Target, a DUF6894 domain-containing protein from Phyllobacterium: MPLFRFVFDEGEGLDAITPIAFPDHEAAIDAAHKAAKESLIDAVIEGYDPTTWVVRIYNEPGELLKTIFVSDLLRTKTE

Starting antibody Fv, numbered sequentially along each chain: VH: QVQLQQSRAELARPGASVKMSCKASGYTSTGSYIQWVKQRPGQALEWIGYIMVIIGFTKNNQKFKDKATLTADKSSSTAYMQLSSLTSDDSAVYYCARGLFGLSYWGQGTTLTVSS VL: DIVLTQSPAILSVTPGDSVSLSCRASQSISKHLHWYQQRSHESPRLLITYTSKLQSGIPSRFSGNGSGTDFTLNINSVETEDFGMYFCQQRYSEVLTFGGGTKLEIK

Backbone model:
């Protein structure tokens, strides 16, 4: 299975994830969307403002496949 | 609302392994992070590591990299921690907790006693 | 790892007193400092996130302030239910760490 890297840019902090295997890039992007939604929910509970947060997905060579803007998820998800 | 139910107390021998569980229920039960924390009697909290259940990533405190193995079952919303090569220093209460930066929801703790 | 140093280790007070608990970080963590209460034989309870954001259900007599390396938890007019352990915690870096705690006890 191909490997993907996730970078969670949550304001002043960054979480870089070691490569994780998914069946394809659509599966990796879908997982990143779900993770971003859960981070949004946890941020709201904790009182953080996530409007500038992003999640970036890279393939193994380091090419950027997708940028997910957490602010875009505010229109499709409530608490 | 969110509830974290941990497995019951464990009694183990030195050198053995134990695996304890943390089942999440309620809204947002899958969460982004499940954290594991150790507390020996009368002592401070020590962070063991976390699992990002959705993407299957784990991160351990370097202190616990050879001691604790974190896994999860996404379908049952259950996180697991296995402790290996037990010694008396592993006798403690172990908590699971949910949270991104702060830990908003805590399990009730699982007490591990390691005795010869 | 970012070390959090709490002081004093023990604070003996009478109900009605106002107190401040200190947490110092070994390097700047901006405002990424969280506070917990742990009563005897209980799980920790999150009081404050991000230095000063009071959590739902926590009495307004609790407040927090600070930035960078120096942080304070304030309790105005301590009540009998407030006795117990208090911990600070950070996750500014990838490694989550806790302070050693301050025990708030009745004088």
């Amino acid at each position: 299975m191909p490997l993907f890297r996730f970078v969670f840019d949550e304001g002043e902090g960054l979480d870089a994830i070691t490569p994780i295997a998914f069946p394809d890039h659509e599966a990796a992007i879908d997982a990143a969307h779900k993770a971003a939604k859960e981070s949004l929910i946890d941020a709201v509970i904790e009182g953080y403002d996530p409007t500038t947060w992003v999640v970036r997905i890279y393939n193994e060579p380091g090419e950027l496949l997708k940028t997910i803007f957490v602010s875009d998820l505010l229109r499709t998800k409530t608490e | 609302q969110v509830q974290l139910q941990q497995s019951r107390a464990e009694l183990a021998r030195p050198g053995a392994s134990v695996k304890m569980s943390c089942k999440a229920s309620g809204y947002t039960s899958t969460g982004s992070y499940i954290q594991w924390v150790k507390q020996r009697p009368g002592q401070a909290l020590e962070w063991i590591g976390y699992i990002m259940v959705i993407i299957g990533f784990t991160k351990n405190n370097q202190k616990f990299k050879d001691k604790a193995t974190l896994t999860a079952d996404k379908s049952s919303s259950t996180a697991y921690m296995q402790l290996s090569s037990l010694t008396s220093d592993d006798s403690a209460v172990y908590y699971c907790a949910r949270g991104l930066f702060g830990l908003s929801y805590w399990g009730q703790g699982t007490t591990l006693t390691v005795s010869s | 790892d970012i070390v959090l140093t709490q002081s004093p280790a023990i604070l003996s007070v009478t109900p009605g007193d106002s107190v401040s608990l200190s947490c110092r970080a070994s390097q700047s963590i901006s405002k990424h400092l969280h506070w917990y209460q742990q009563r005897s034989h209980e799980s920790p309870r999150l009081l404050i996130t991000y230095t000063s954001k009071l959590q739902s259900g926590i009495p307004s007599r609790f407040s927090g302030n600070g930035s960078g390396t120096d942080f304070t938890l304030n309790i105005n007019s301590v009540e009998t239910e407030d006795f117990g352990m208090y911990f600070c915690q950070q996750r500014y870096s990838e490694v989550l760490t806790f302070g050693g705690g301050t025990k708030l006890e009745i004088k």

Each effect described here rests on a score for a predicted interface, so structures and outcomes alike were computed rather than measured.

## Variant 1

Heavy-chain I55F with light-chain R91Q greatly reduced predicted binding. In the parent sequence, CDR-H2 Ile55 lay against target Phe8, Ile20 and Ala31, while CDR-L3 Arg91 formed a salt bridge with target Asp15. The variant could not be placed reliably, so crowding by the ring and loss of the charge remained only possible causes.

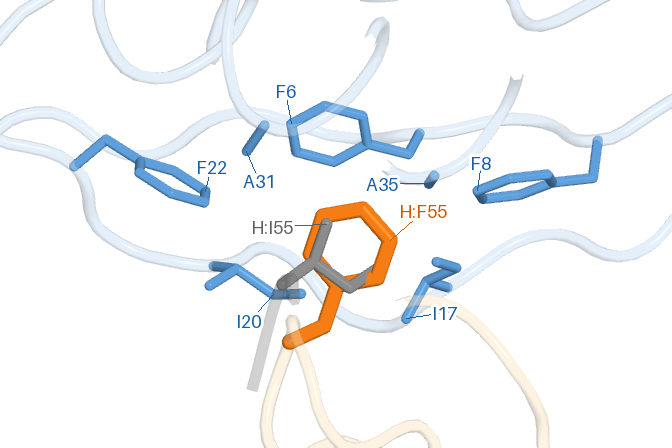
Heavy-chain I55F near target Phe8, Ile20 and Ala31, with the old side chain gray, the new one orange and target residues blue. Dashes in these pictures mark polar contacts in a single prediction; the text counts only contacts that most of the models share.

## Variant 2

Heavy-chain F101L and Y105N together were far inferior by the score. In CDR-H3, Phe101 had contacted target Glu10, Tyr48 and Trp53, and Tyr105 had covered target Ile45. No dependable complex emerged, perhaps because removing both rings left too little surface against these largely hydrophobic partners.

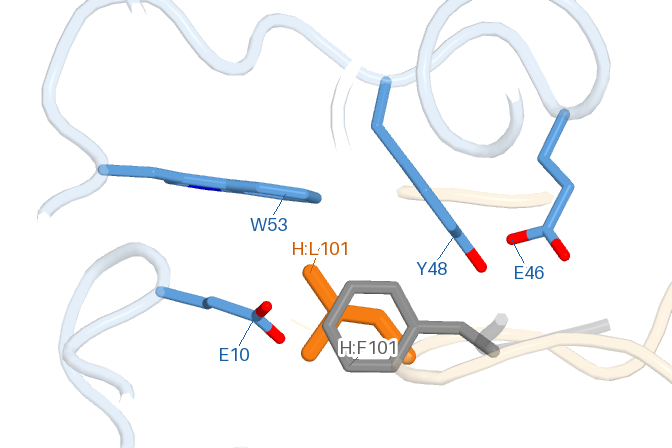
Heavy-chain F101L with target Glu10, Glu46, Tyr48 and Trp53.

## Variant 3

With heavy-chain R98E and light-chain S30D, predicted affinity decreased sharply. CDR-H3 Arg98 had formed salt bridges with target Glu38 and Asp42, and CDR-L1 Ser30 had grazed target Glu12. Neither new residue kept a stable contact, and the antibody shifted on the target. Adding negative charge opposite acidic residues probably caused repulsion.

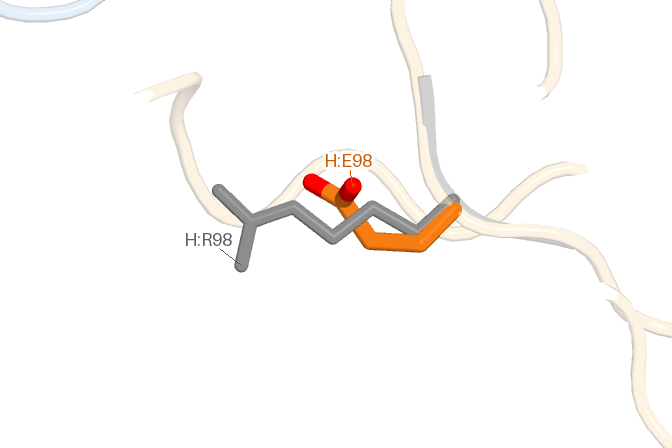
Heavy-chain R98E, with the old binder overlaid on the new pose and no target residue near enough to draw.

## Variant 4

Heavy-chain Y33F and S104M were predicted to weaken binding greatly. CDR-H1 Tyr33 had hydrogen-bonded to target Asp15 through the hydroxyl that phenylalanine lacks, whereas CDR-H3 Ser104 had only brushed target Ile45 and Glu46. The lost bond may have mattered, but the modelled arrangement was too uncertain to tell.

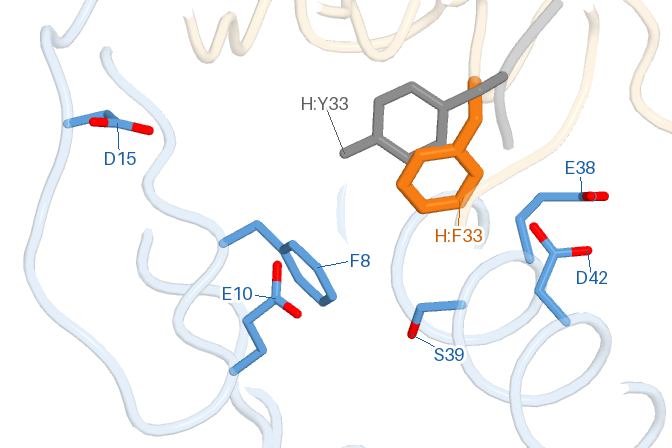
Heavy-chain Y33F with target residues including Glu10, Asp15 and Asp42.

## Variant 5

Predicted binding was much reduced by heavy-chain G102N with light-chain Y92N. The backbone of CDR-H3 Gly102 had hydrogen-bonded to target Glu46, and CDR-L3 Tyr92 had rested on target Glu12. No reliable binding geometry was found. Glycine permits close approaches and unusual backbone angles, which a side chain might have disturbed.

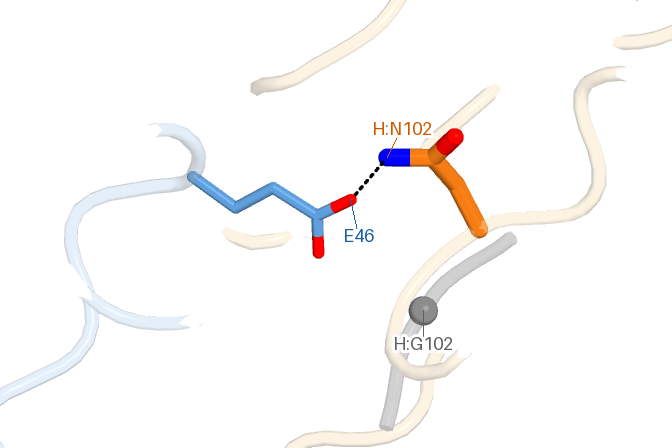
Heavy-chain G102N beside target Glu46.

## Variant 6

Heavy-chain Y33R and F57I increased predicted affinity. Arg33 replaced the tyrosine's hydrogen bond to target Asp15 with salt bridges to both Glu10 and Asp15, plausibly a better match for this acidic patch. In CDR-H2, Ile57 kept the hydrophobic contacts with target Ile17 and Ile20 and added Phe6. Although heavy-chain Arg98 lost its bridge to target Glu38, the pair came out ahead, and both swaps entered the parent sequence.

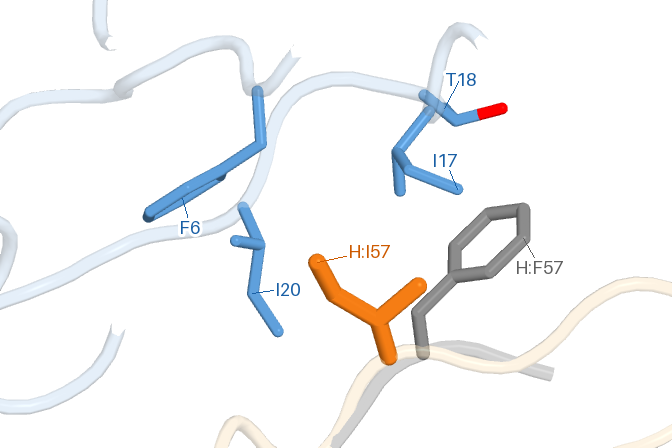
Heavy-chain F57I with target Phe6, Ile17, Thr18 and Ile20.

## Variant 7

The combination of heavy-chain G102Y and light-chain H34L was far inferior by the score. Tyr102 lay against target Glu46 and Tyr48 but lacked the glycine's backbone hydrogen bond to Glu46. In CDR-L1, Leu34 lost the histidine's contact with target Tyr48. As with asparagine, a side chain at heavy-chain position 102 may have hindered the loop's close approach.

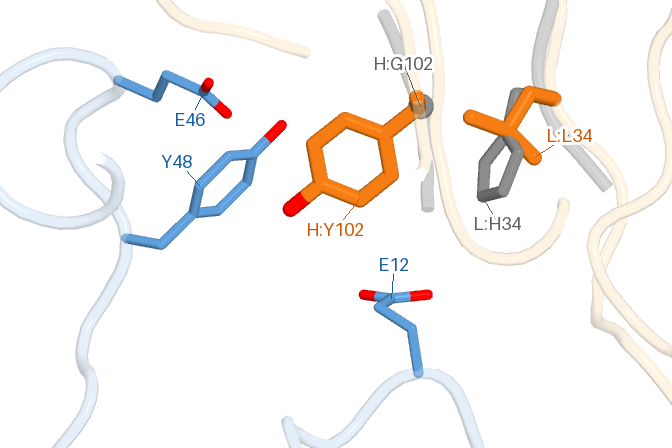
Heavy-chain G102Y and light-chain H34L near target Glu12, Glu46 and Tyr48, with the old binder overlaid on the new pose.

## Variant 8

Heavy-chain S32Y with F101W reduced predicted binding. CDR-H1 Ser32 had hydrogen-bonded to target Ser39 and, through backbone, to Asp42, while tyrosine merely skimmed that helix. Trp101 retained target Glu10 and Tyr48 and reached Gly13, but lost Trp53 and the backbone bond to Glu46. Both replacements may have been too bulky to seat closely.

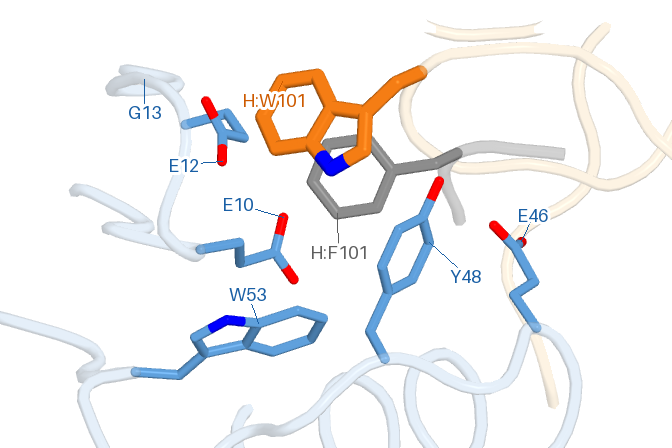
Heavy-chain F101W with target residues including Glu10, Glu46, Tyr48 and Trp53.

## Variant 9

Predicted binding was improved by heavy-chain F101H with light-chain E94G. His101 preserved the packing on target Tyr48 and Trp53 and the backbone bond to Glu46, adding hydrogen bonds to Tyr48 and the Glu10 backbone. A compact polar ring seemed to suit this partly aromatic, partly acidic site. In CDR-L3, Gly94 removed a negative charge beside target Asp15, probably easing repulsion. Heavy-chain Arg33 lost its bridge to target Asp15 but kept Glu10. Both swaps were carried forward.

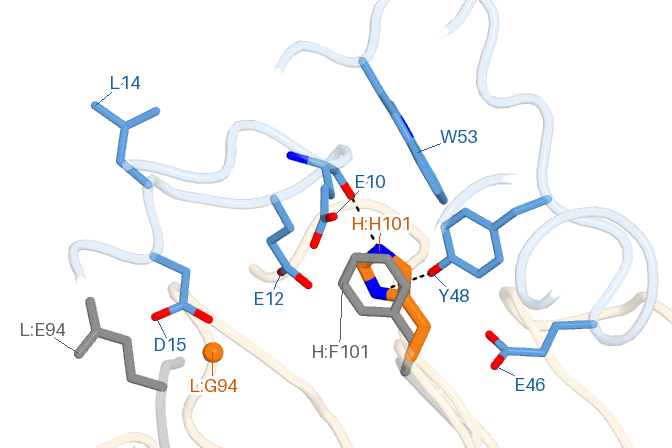
Heavy-chain F101H and light-chain E94G with target residues including Glu10, Asp15, Tyr48 and Trp53.

## Variant 10

Light-chain Y92W and S93A were predicted to weaken binding. In CDR-L3, Trp92 touched the same target residues as tyrosine, Glu12 and Gly13. Ala93 kept the backbone pairing with target Glu12 but lost the serine's contact with Gly13 and its hydrogen bond to the Leu14 backbone. The missing hydroxyl may have contributed, as may the loss of heavy-chain His101's backbone bond to target Glu46.

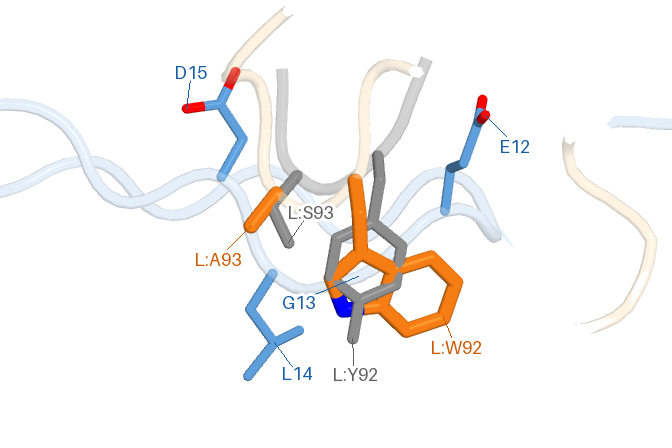
Light-chain Y92W and S93A with target Glu12, Gly13, Leu14 and Asp15.

## Variant 11

Predicted affinity decreased greatly with heavy-chain I55R and light-chain H32L. Arg55 still touched target Ala31 but brought a positive charge close to target Lys34. CDR-L1 His32 had packed on target Gly11, Glu12 and Tyr48, hydrogen-bonding to Tyr48 and the Gly11 backbone, whereas leucine kept only the Glu12 contact. Repulsion and lost hydrogen bonds were both plausible causes.

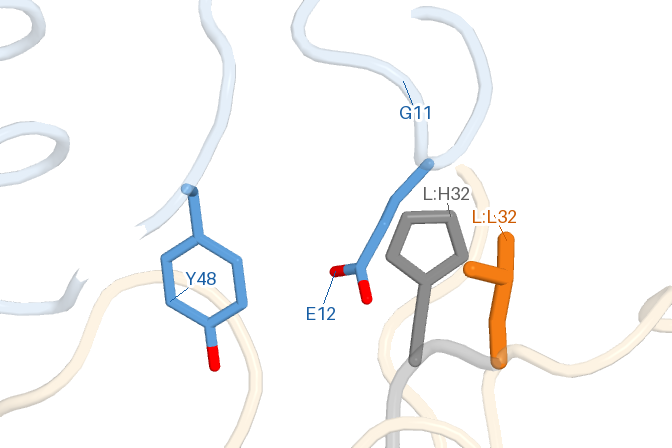
Light-chain H32L with target Gly11, Glu12 and Tyr48.

## Variant 12

Heavy-chain M52W with light-chain S93T was inferior by the score. In CDR-H2, tryptophan reached no target residue beyond the methionine's Phe8 and Ala35, and nearby heavy-chain Ile57 lost its contact with Phe8. Thr93 only grazed target Leu14, giving up the serine's hydrogen bonds to the target backbone. Since threonine also has a hydroxyl, the serine's small size may have mattered too.

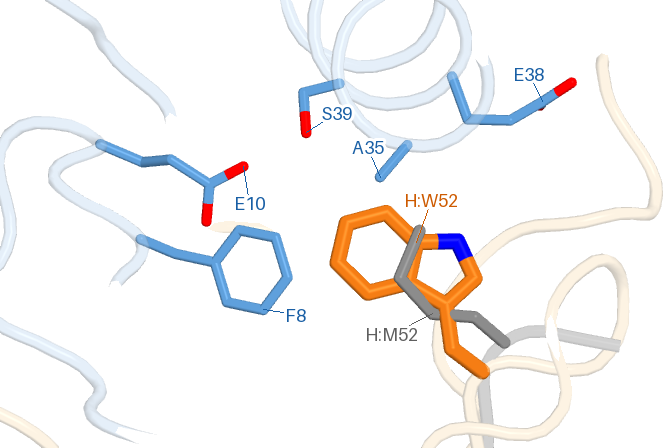
Heavy-chain M52W with target residues including Phe8, Ala35 and Ser39.

## Variant 13

Light-chain H32R and G94Q reduced predicted binding by a wide margin. Like leucine, Arg32 retained only packing on target Glu12, losing the histidine's bonds to Gly11 and Tyr48. Gln94 gained a hydrogen bond to the target Leu14 backbone, but heavy-chain CDR-H3 lost bonds to target Glu10 and Glu46. A flexible arginine was apparently a poor substitute for the ring.

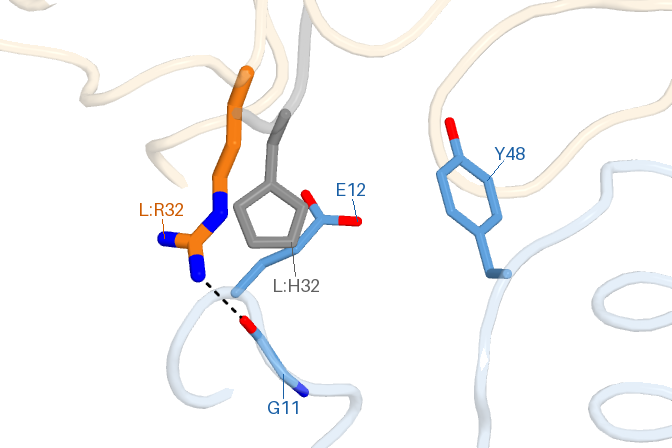
Light-chain H32R with target Gly11, Glu12 and Tyr48.

## Variant 14

Heavy-chain R33I with K59N was predicted to weaken binding substantially. Arg33 had a salt bridge to target Glu10 and a hydrogen bond to Ser39, while isoleucine only rested on Asp42. In CDR-H2, Asn59 exchanged the lysine's salt bridge to target Asp15 for a hydrogen bond and also touched Ile17. Removing positive charge from this acidic face was the likely cost.

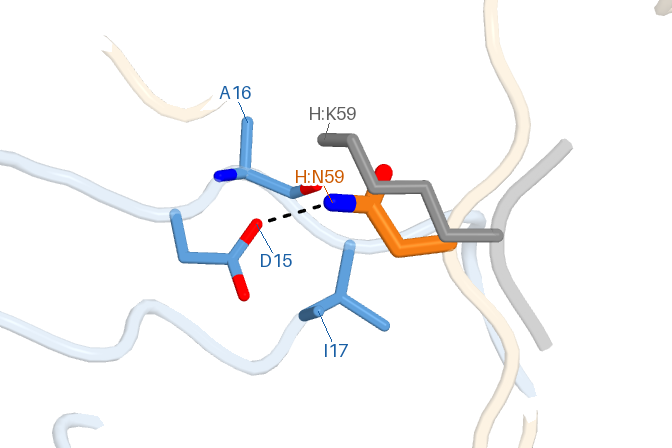
Heavy-chain K59N with target Asp15, Ala16 and Ile17.

## Variant 15

Heavy-chain R33Y with light-chain H32R was far inferior by the score. The restored Tyr33 hydrogen-bonded to target Ser39 but could not replace the salt bridge to Glu10. This time Arg32 formed a salt bridge with target Glu12, yet again lost Gly11 and Tyr48. The new charge pair evidently did not make up for the combined losses.

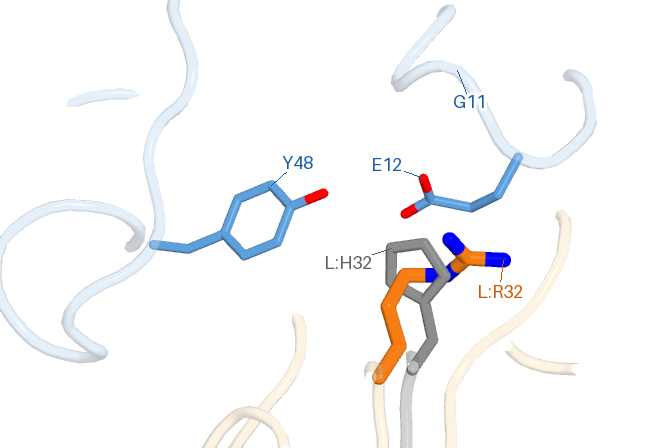
Light-chain H32R beside target Gly11, Glu12 and Tyr48.

## Variant 16

Predicted affinity increased with heavy-chain L100T and light-chain Y92H. CDR-H3 Leu100 had packed against target Glu10, Ser39, Asp42 and Trp53. Threonine instead hydrogen-bonded to Asp42 and kept the backbone bond to Glu46, perhaps better suiting these mostly polar surroundings. His92 made only glancing contact with target Glu12 and Gly13, and heavy-chain His101 and Gly102 each lost a hydrogen bond, so the contacts did not fully explain the gain. Both swaps joined the parent sequence.

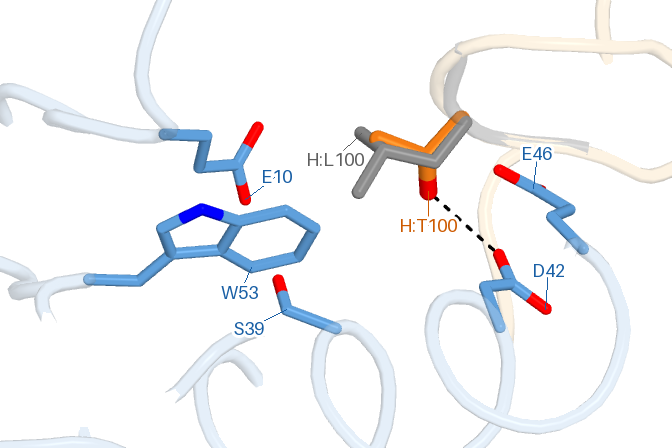
Heavy-chain L100T with target Glu10, Ser39, Asp42, Glu46 and Trp53.

## Variant 17

Heavy-chain G56D and S104Y left predicted binding essentially unchanged. In CDR-H2, Gly56 had scarcely reached target Ile20, and aspartate made no lasting contact. Tyr104 packed on target Asp42, Ile45 and Glu46 and hydrogen-bonded to Asp42, but heavy-chain Tyr105 lost target Ile45. One tyrosine may largely have replaced the other, and the parent sequence was retained.

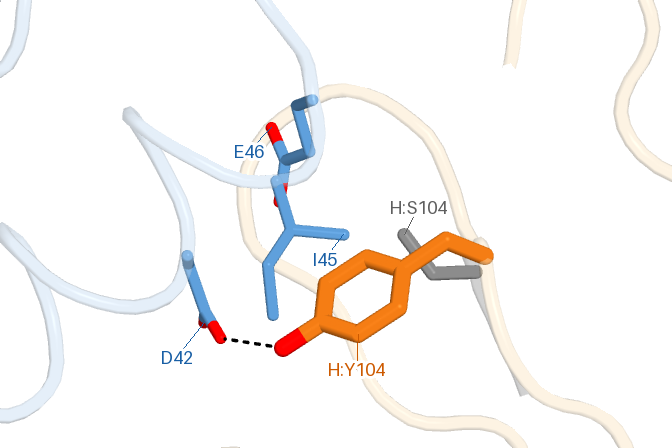
Heavy-chain S104Y with target Asp42, Ile45 and Glu46.

## Variant 18

Heavy-chain S32W with light-chain T49S reduced predicted binding. Trp32 lost the serine's backbone hydrogen bond to target Glu38, suggesting, as tyrosine had, that a large ring fitted poorly there. In the light-chain framework, Ser49 kept the bond to the target Glu46 backbone but lost the threonine's packing, probably for want of the methyl group.

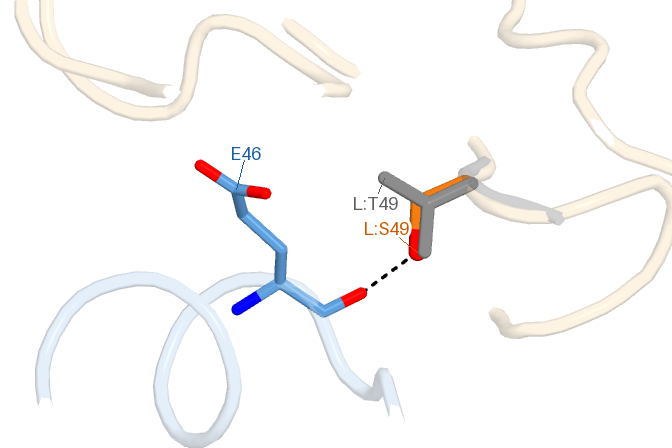
Light-chain T49S beside target Glu46.

## Final design and target preferences

Variant 16 was the best overall, far superior to the start by the score and with a confidently predicted interface. It carried heavy-chain Y33R, F57I, L100T and F101H, and light-chain Y92H and E94G.

Final sequence: VH: QVQLQQSRAELARPGASVKMSCKASGYTSTGSRIQWVKQRPGQALEWIGYIMVIIGITKNNQKFKDKATLTADKSSSTAYMQLSSLTSDDSAVYYCARGTHGLSYWGQGTTLTVSS VL: DIVLTQSPAILSVTPGDSVSLSCRASQSISKHLHWYQQRSHESPRLLITYTSKLQSGIPSRFSGNGSGTDFTLNINSVETEDFGMYFCQQRHSGVLTFGGGTKLEIK

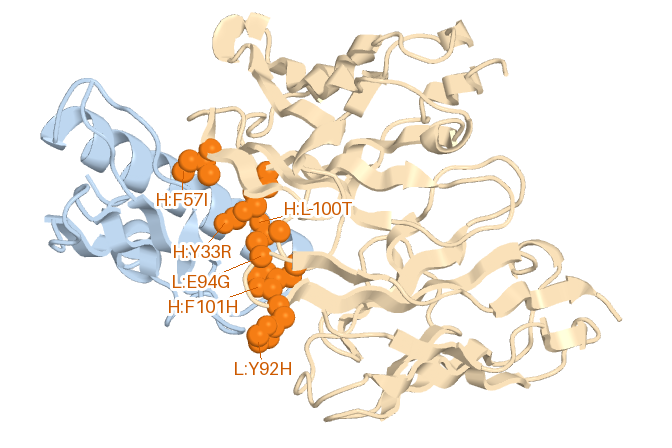
The final complex, with the target pale blue, the binder pale orange and side chains that differ from the start as orange spheres.

Because every swap came paired with another, preferences at single positions remained inferences. The predictions favored positive side chains facing the target's acidic residues: heavy-chain Arg33 at Glu10, Lys59 at Asp15 and Arg98 at Asp42, and light-chain Arg91 at Glu10, Glu12 and Asp15. Around target Tyr48 they favored histidines at heavy-chain 101 and light-chain 32 and 34, the first two combining ring packing with hydrogen bonds.

Small side chains were favored near the target's helix and loop backbone, namely heavy-chain Ser32, Thr100 and Gly102, and light-chain Thr49, Ser93 and Gly94. On the hydrophobic patch of target Phe8, Ile17, Ile20, Ala31 and Ala35, the predictions favored nonaromatic hydrophobic residues, with methionine at heavy-chain 52 and isoleucine at 55 and 57.

They argued against negative charge facing target Asp15 or Asp42, positive charge at heavy-chain 55 beside target Lys34, large rings at heavy-chain 32, 52, 55 and 102, and giving up the light-chain His32 ring, even for a new salt bridge.